The target was a DUF4276 family protein from Pseudomonadota.

Target sequence: MIRLGISVEGATEREFVTRVLAPVLAQNQVFASPIDMRGRVSLERIDKELSKLMAMFDHVTTFYDFYGFHKRPPGDVYALEDAINGLVPEDKRHRFTPYVQQYEFEALVLAVPGHA

Starting binder sequence: MSKVSAEERKEVEELSLMIVDSLIEIIKTNPEYKENLSRYAKKILERYEPFFSSEKYEEKKKELKEVVESQ

Predicted starting complex, target first:
């Protein structure tokens, strides 16, 4: 029984986590909770919030949008994930997986299944 | 990652496999998510490779590759 926190940028990603990821994760005994950053995501905001998230969950991962990332440092998606990783103390990085998704506009449209 | 107890290392391996298994299942049943979720699964698998037994890592890497390459 593992509690997974998934930090997200907004409502579309929260719905994707809740409706698509979480049910299957639960079948594999991983209980995922989306944590909405409520506003634009930046390295500064992640840095301020990340320690609280990591105290609440056994593991924390992210699901942020590359092109919407506020004050995004230069580099590609891998460089951004590395920058986010650097915000976590080294002794805690084994409980953290930064993930930034690069195809936001097409993926977000396709990733919200016909929910009714 | 260098100062993780043996118990913590096993927990990380187990969690990583549970997440990757879940992502693979979602891709198989929802091919429209393949591109996004395959990179997610690959990120987790590669990030935690040092925590896996070699046999389990190679098994999951092969499984993910087959799912990504299937049509």
């Amino acid at each position: 029984m593992i509690r997974l926190g998934i930090s997200v940028e907004g409502a579309t990603e929260r719905e994707f986590v809740t409706r698509v990821l979480a049910p299957v994760l639960a079948q594999n005994q991983v209980f995922a909770s989306p944590i909405d950053m409520r506003g634009r995501v930046s390295l500064e905001r992640i840095d301020k919030e990340l320690s609280k998230l990591m105290a609440m969950f056994d593991h924390v991962t992210t699901f942020y949008d590359f092109y919407g990332f506020h004050k995004r440092p230069p580099g590609d998606v891998y460089a951004l994930e590395d920058a986010i990783n650097g915000l976590v103390p080294e002794d805690k990085r084994h409980r953290f997986t930064p993930y930034v998704q690069q195809y936001e506009f097409e993926a977000l449209v396709l990733a919200v299944p016909g929910h009714a | 990652m260098s100062k993780v107890s043996a118990e913590e290392r096993k927990e990380v391996e187990e969690l990583s496999l549970m997440i990757v298994d879940s992502l693979i299942e979602i891709i198989k049943t929802n091919p429209e998510y393949k591109e996004n979720l395959s990179r997610y699964a690959k990120k987790i698998l590669e990030r935690y490779e040092p925590f896996f037994s070699s046999e389990k890592y190679e098994e999951k890497k092969k499984e993910l590759k087959e799912v990504v390459e299937s049509q």

All structures and binding changes here came from a computational model assessing predicted interfaces, not from measurement.

## Trial 1

With L15->W/Y33->S/R47->Y, the binder was predicted to bind far less strongly than the starting parent sequence. In binder helix 1, W15 kept leucine's contacts with target I2 and H59 but lost V30. In helix 2, Y33 had covered target F16 and V20, whereas serine only grazed L108. Y47 retained arginine's hydrogen bonds and packed more broadly, against target N85, F96, T97 and P98. Lost hydrophobic packing was a plausible cause, though no single substitution could be blamed.

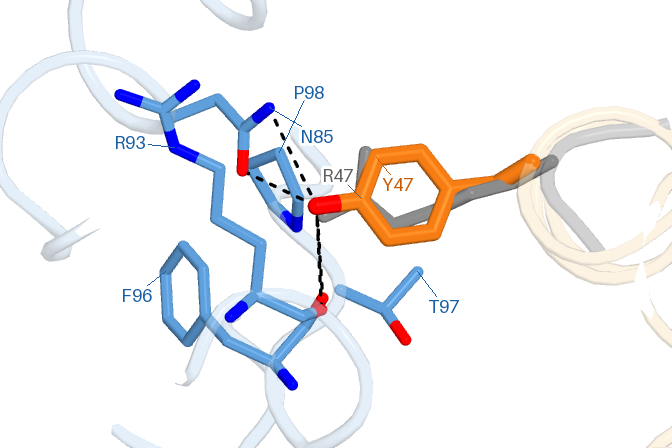
R47->Y beside target N85, R93 and F96 to P98, with the old side chain gray, the new one orange and target residues blue. Only one of the repeated predictions is pictured each time, with dashes for its possible hydrogen bonds; the text follows the consensus of the predictions, so the two can differ.

## Trial 2

Engineered into the parent sequence, E32->Q roughly preserved modelled binding. The helix 2 glutamate had no stable contact, and glutamine only brushed target L108 and A111. Charge at this peripheral position seemed to matter little, and the substitution was not kept.

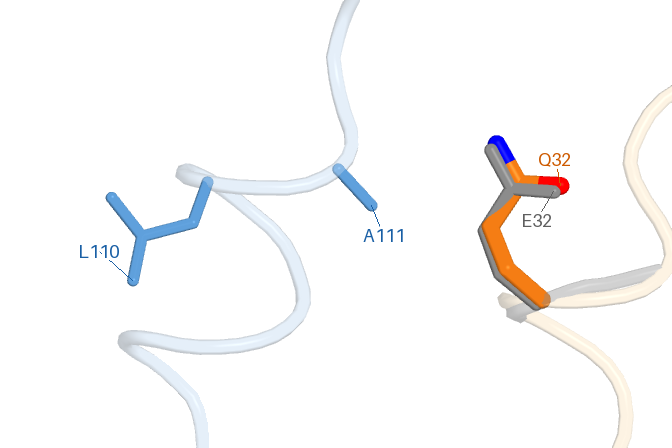
E32->Q with target L110 and A111.

## Trial 3

S22->T was predicted to leave affinity about level with the parent sequence. In helix 1, serine packed against target V24 and L25 and hydrogen-bonded to N28. Threonine kept the packing without that bond, and binder I19 lost touch with target L25. Another small hydroxyl side chain was apparently tolerable, but serine stayed.

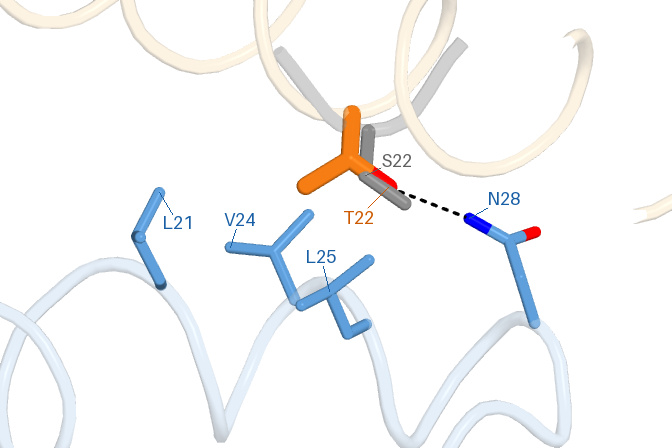
S22->T with target L21, V24, L25 and N28.

## Trial 4

For L37->F, computed affinity declined from the parent sequence. This helix 2 leucine lay against target F16 and L21, and phenylalanine exchanged L21 for F63. Both side chains are hydrophobic, so the flat ring probably fitted this spot less well than the branched chain.

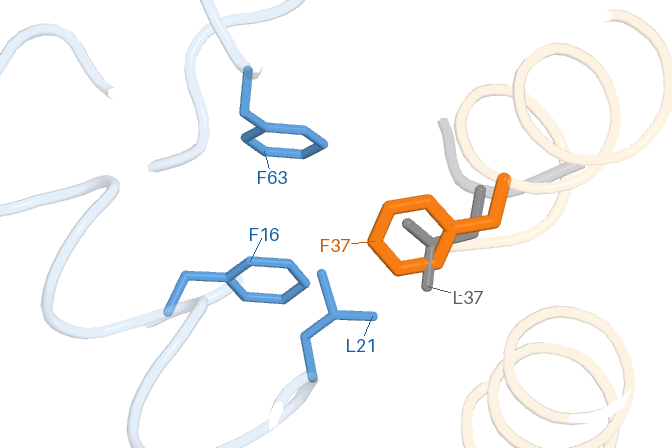
L37->F with target F16, L21 and F63.

## Trial 5

A binder carrying L37->W was expected to bind much less strongly. Tryptophan reached target F16, F63 and L108 but lost L21. Binder Y33 moved from target F16 and V20 to Y103, and binder I26 also lost V20. Although binder I44 gained target T97, the bulky indole appeared to disrupt its neighbours' packing.

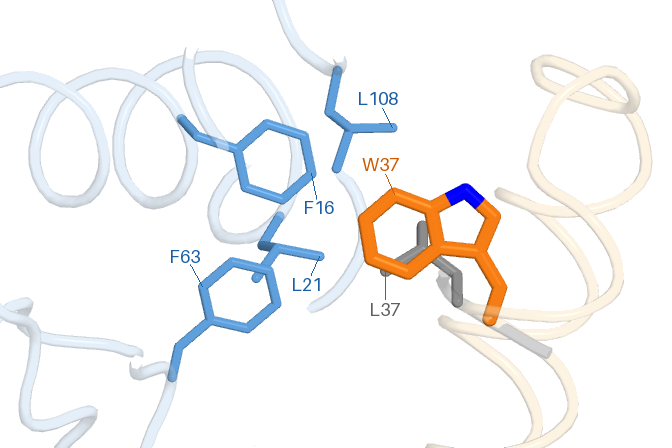
L37->W with target F16, L21, F63 and L108.

## Trial 6

Introducing S22->Y/L23->I/Y40->F greatly loosened predicted binding. The model could not place this variant reliably, so its contacts were unknown. The substitutions enlarged the small serine beside target V24 and L25, reshaped a leucine that scarcely reached target L21, and removed the hydroxyl through which Y40, in helix 2, bonded to target T61. Their effects could not be separated here.

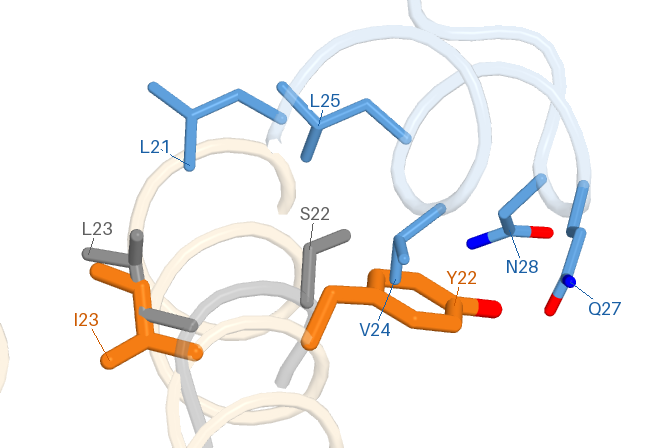
S22->Y/L23->I with target L21, V24, L25, Q27 and N28.

## Trial 7

S22->L was predicted to reduce affinity sharply relative to the parent sequence. Leucine still touched target V24 and L25, but the N28 hydrogen bond and binder I19's contact with target L25 disappeared. Threonine had lost the same contacts with little effect, so leucine's bulk or lack of polarity was the likelier problem.

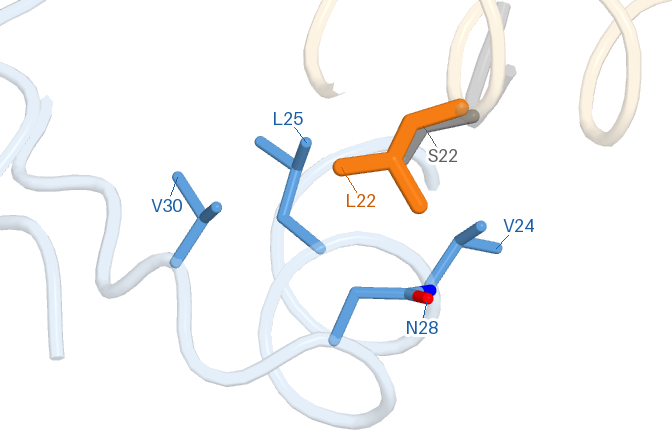
S22->L with target V24, L25, N28 and V30.

## Trial 8

The affinity prediction for I26->P was a steep drop. Isoleucine had spanned target V20, L21 and V24, while proline reached only V24. Binder S22 and E25 both lost that valine, though binder I44 gained target T97. Proline lacks the backbone NH that a helix needs, so it may have distorted helix 1 as well as shrinking the hydrophobic contact.

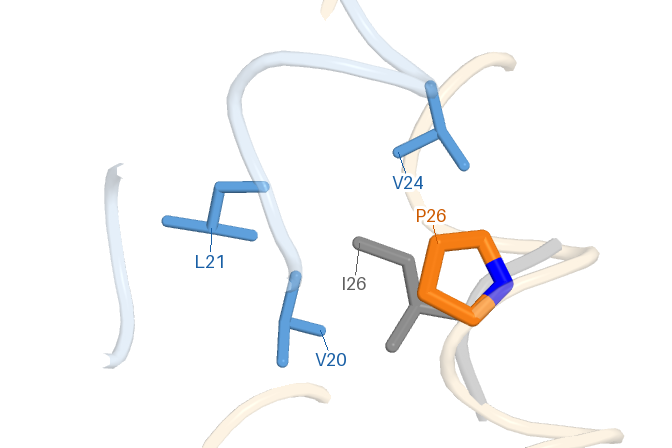
I26->P with target V20, L21 and V24.

## Trial 9

With Y48->K, the binder was predicted to bind more strongly, and this became the parent sequence. The helix 2 tyrosine had packed against target H59 and H94 and hydrogen-bonded to H59, T97 and the F96 backbone. Lysine made no persistent contact. Binder R47 traded its bonds to target N85, R93 and F96 for one to T97, while binder M18 and Y40 gained packing against target Q29 and T61, respectively. Removing the ring may have let the helices settle differently, but the contacts did not clearly explain the gain.

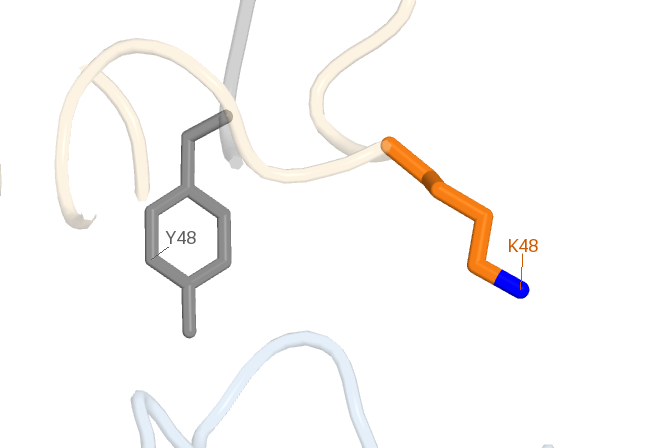
Y48->K, with the old binder laid onto the new pose and no target residue close enough to draw.

## Trial 10

Placed in the new parent sequence, L37->E weakened modelled binding. Glutamate kept target F16 but lost L21, and binder Y40 exchanged packing against target T61 for a bond to the T62 backbone. A carboxylate is costly to bury among nonpolar residues. Every replacement for L37 had lost target L21, suggesting that leucine's shape mattered along with its hydrophobicity.

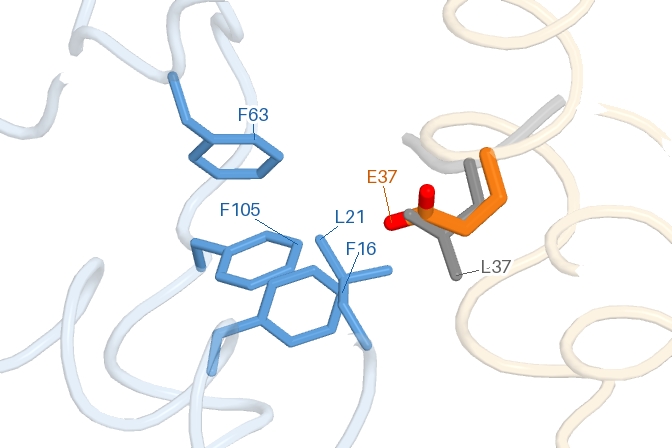
L37->E with target F16, L21, F63 and F105.

## Trial 11

S22->Y on its own was predicted to lower affinity severely. No dependable bound arrangement emerged. Tyrosine was probably too large for serine's place against target V24, L25 and N28, despite having a hydroxyl. This substitution could have been enough to explain trial 6, although the parent sequence had since changed.

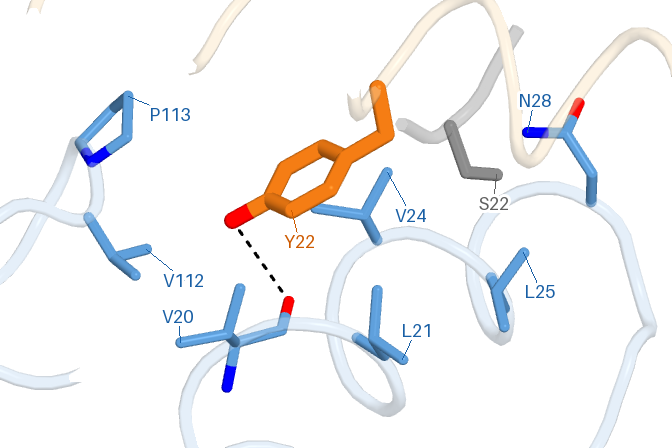
S22->Y with target V20, L21, V24, L25 and N28.

## Trial 12

For I26->G/R39->H/K43->A, computed affinity fell far below the parent sequence. Glycine gave up the packing on target V20, L21 and V24, only skimming V24 and Q27. In helix 2, R39 and K43 had both formed salt bridges with target E81. Histidine instead lay against target L108, and alanine made only faint contacts. The whole binder shifted, and its I19 lost target L4. Hydrophobic and charged anchors had gone together, so their shares of the loss were unclear.

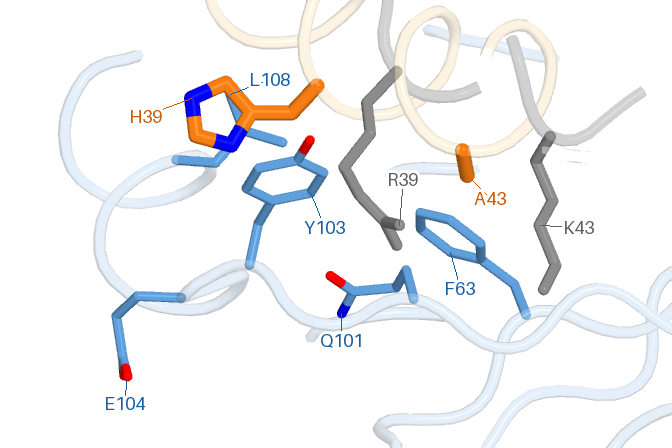
R39->H/K43->A with target F63, Q101, Y103, E104 and L108, the old binder laid onto the new pose.

## Trial 13

Given I19->Q, the binder was expected to bind far more weakly. This helix 1 isoleucine had packed against target L4 and L25, and the variant could not be positioned with confidence. A polar amide probably could not replace a hydrocarbon side chain between two leucines.

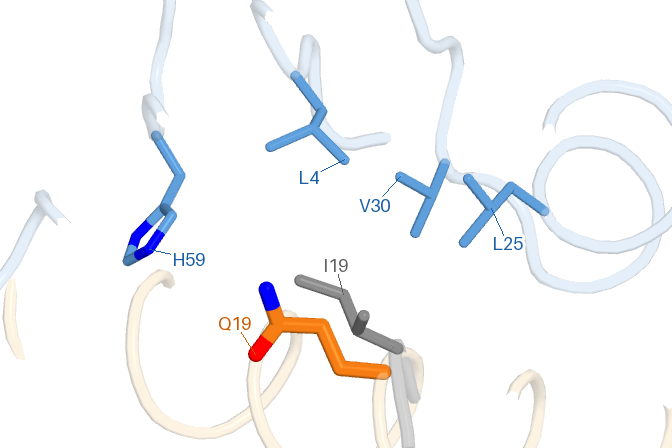
I19->Q with target L4, L25, V30 and H59.

## Trial 14

Built into the parent sequence, K43->R tightened predicted binding and was carried forward. Lysine had formed a salt bridge with target E81 and packed against E81, T97 and P98. Arginine bridged both E81 and D82 and rested against Y78, its broad guanidinium group apparently suiting the paired carboxylates. Binder N36 gained hydrogen bonds to target Y99 and Q101, and binder E35 reached target Y103. Binder Y40 and R47 lost packing against target T61 and T97, respectively.

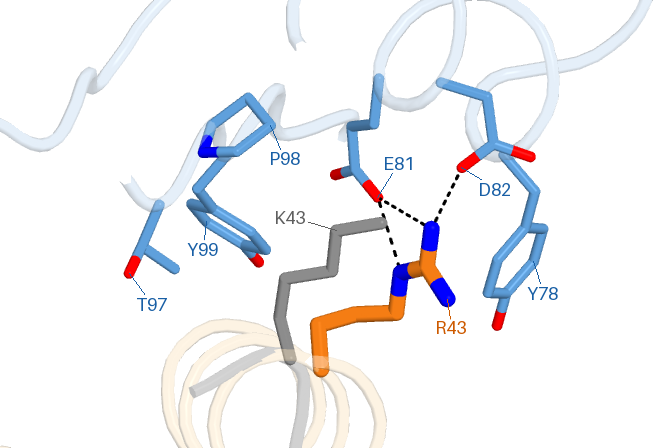
K43->R with target Y78, E81, D82 and T97 to Y99.

## Trial 15

Y40->V was predicted to cut affinity heavily compared with the parent sequence. Tyrosine had hydrogen-bonded to target T61 and packed against F63 and Y99, while valine reached only Y99. The binder moved, its N36 lost its bonds to target Y99, and its I19 left target L25. The long aromatic side chain seemed to hold the binder in register.

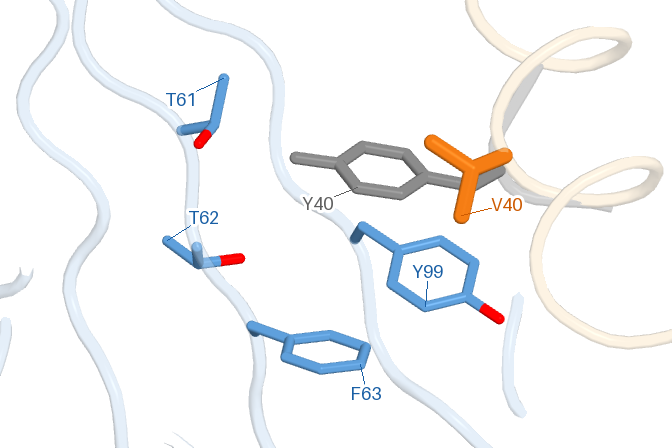
Y40->V with target T61, T62, F63 and Y99.

## Trial 16

The modelled affinity for S22->V showed a large decline. Valine kept target V24 and L25 but could not hydrogen-bond to N28. Binder I19, E25 and N36 lost contacts with target L25, V24 and Q101, respectively, while binder E49 gained target R93. Valine is about the size of the tolerated threonine, which suggested a need for polarity as well as small size, although the two were tried in different parent sequences.

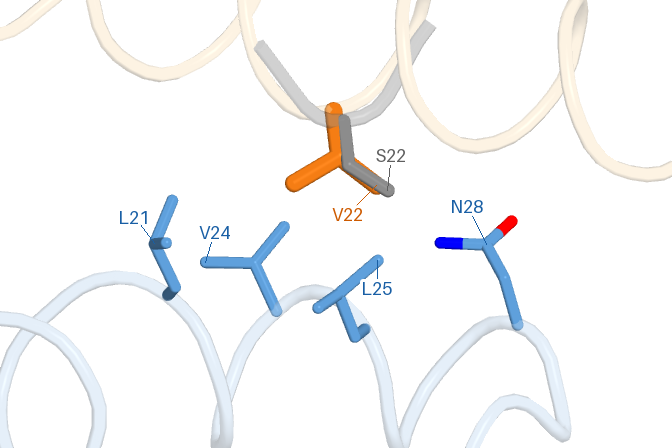
S22->V with target L21, V24, L25 and N28.

## Trial 17

With I26->R, the binder was predicted to bind much less strongly. The model found no trustworthy placement. A long, charged side chain presumably suited target V20, L21 and V24 poorly. Together with the proline and glycine variants, this pointed to a need for a substantial hydrophobic residue here.

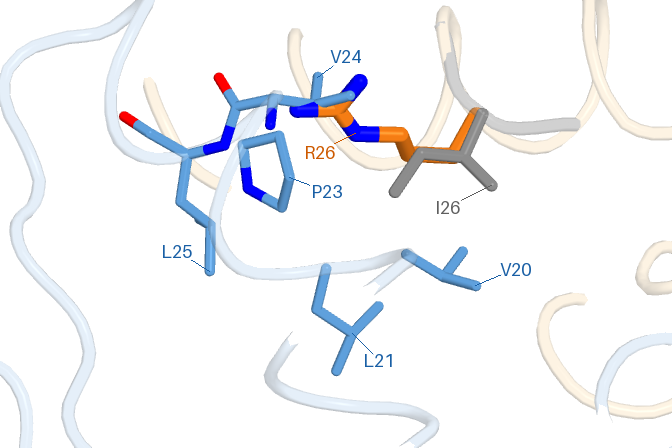
I26->R with target V20, L21, P23, V24 and L25, the variant laid onto the earlier design's pose.

## Trial 18

Made alone in the parent sequence, R39->H loosened computed binding. Arginine had packed against target V77 and Y99, formed a salt bridge with E81 and bonded to the V100 backbone. The shorter, mostly neutral histidine kept Y99 and engaged Y103 instead. Binder R47 gained a bond to the target F96 backbone, but binder R43 lost target D82. The missing salt bridges probably outweighed the new contacts.

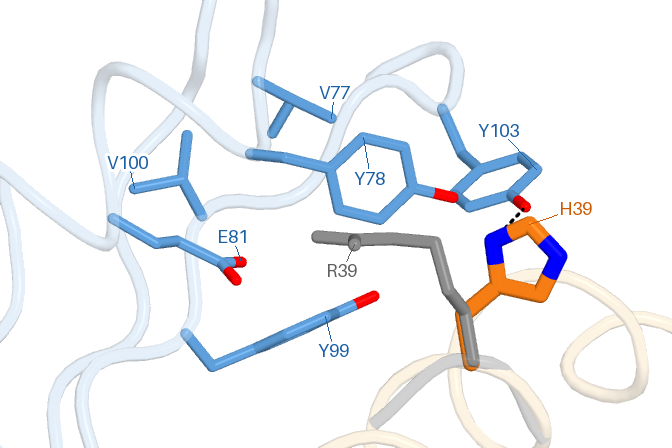
R39->H with target V77, Y78, E81, Y99, V100 and Y103.

## Trial 19

T29->E/R47->Y/F51->Y was predicted to enhance affinity over the parent sequence, and all three were kept. Binder position 29, in helix 1, had no stable contact either way, and position 51, in helix 2, stayed against target H94. Y47 replaced arginine's salt bridge to target D82 with hydrogen bonds to D82 and the E81 and D82 backbone. It also added E81 to the packing against N85 and P98, and binder I44 gained target T97. The contacts changed most at position 47, but no variant isolated its effect. R47->Y had also featured in trial 1, with different partners and another parent sequence.

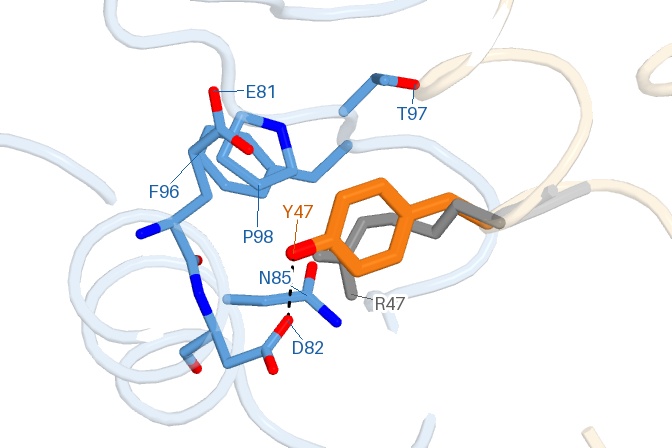
R47->Y with target E81, D82, N85 and F96 to P98.

## Final design

The best design combined T29->E/K43->R/R47->Y/Y48->K/F51->Y and was predicted to bind far more strongly than the start, with a confidently modelled interface. In this complex, binder K48 hydrogen-bonded to the backbone of target R93, H94 and F96.

Final binder sequence: MSKVSAEERKEVEELSLMIVDSLIEIIKENPEYKENLSRYAKRILEYKEPYFSSEKYEEKKKELKEVVESQ

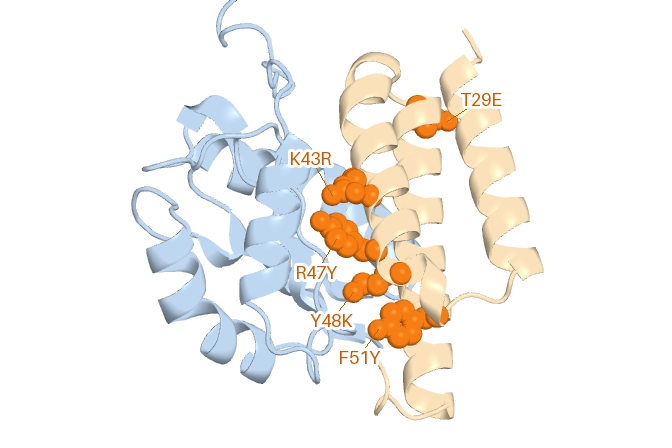
The final complex, with the target pale blue, the binder pale orange and side chains that differ from the start as orange spheres.

## What the predictions favored

On the hydrophobic surface formed by target L4, F16, V20, L21, V24 and L25, the predictions favored aliphatic side chains at binder I19, I26 and L37. Binder L15 and Y33 extended the packing, though neither was changed alone. Binder position 22, beside target N28, called for a small hydroxyl residue, serine or threonine. Binder Y40 supplied an aromatic anchor reaching target T61, F63 and Y99.

At target E81 and D82, the model preferred arginine at binder positions 39 and 43. Lysine fared better than tyrosine at binder position 48, and tyrosine at 47 fitted against target N85 and P98 as part of a favorable combination.

The changes to avoid in the binder were polar or charged residues at 19, 26 and 37, aromatic rings at 37, proline at 26, bulky or nonpolar residues at 22, and shorter side chains at 39 and 40.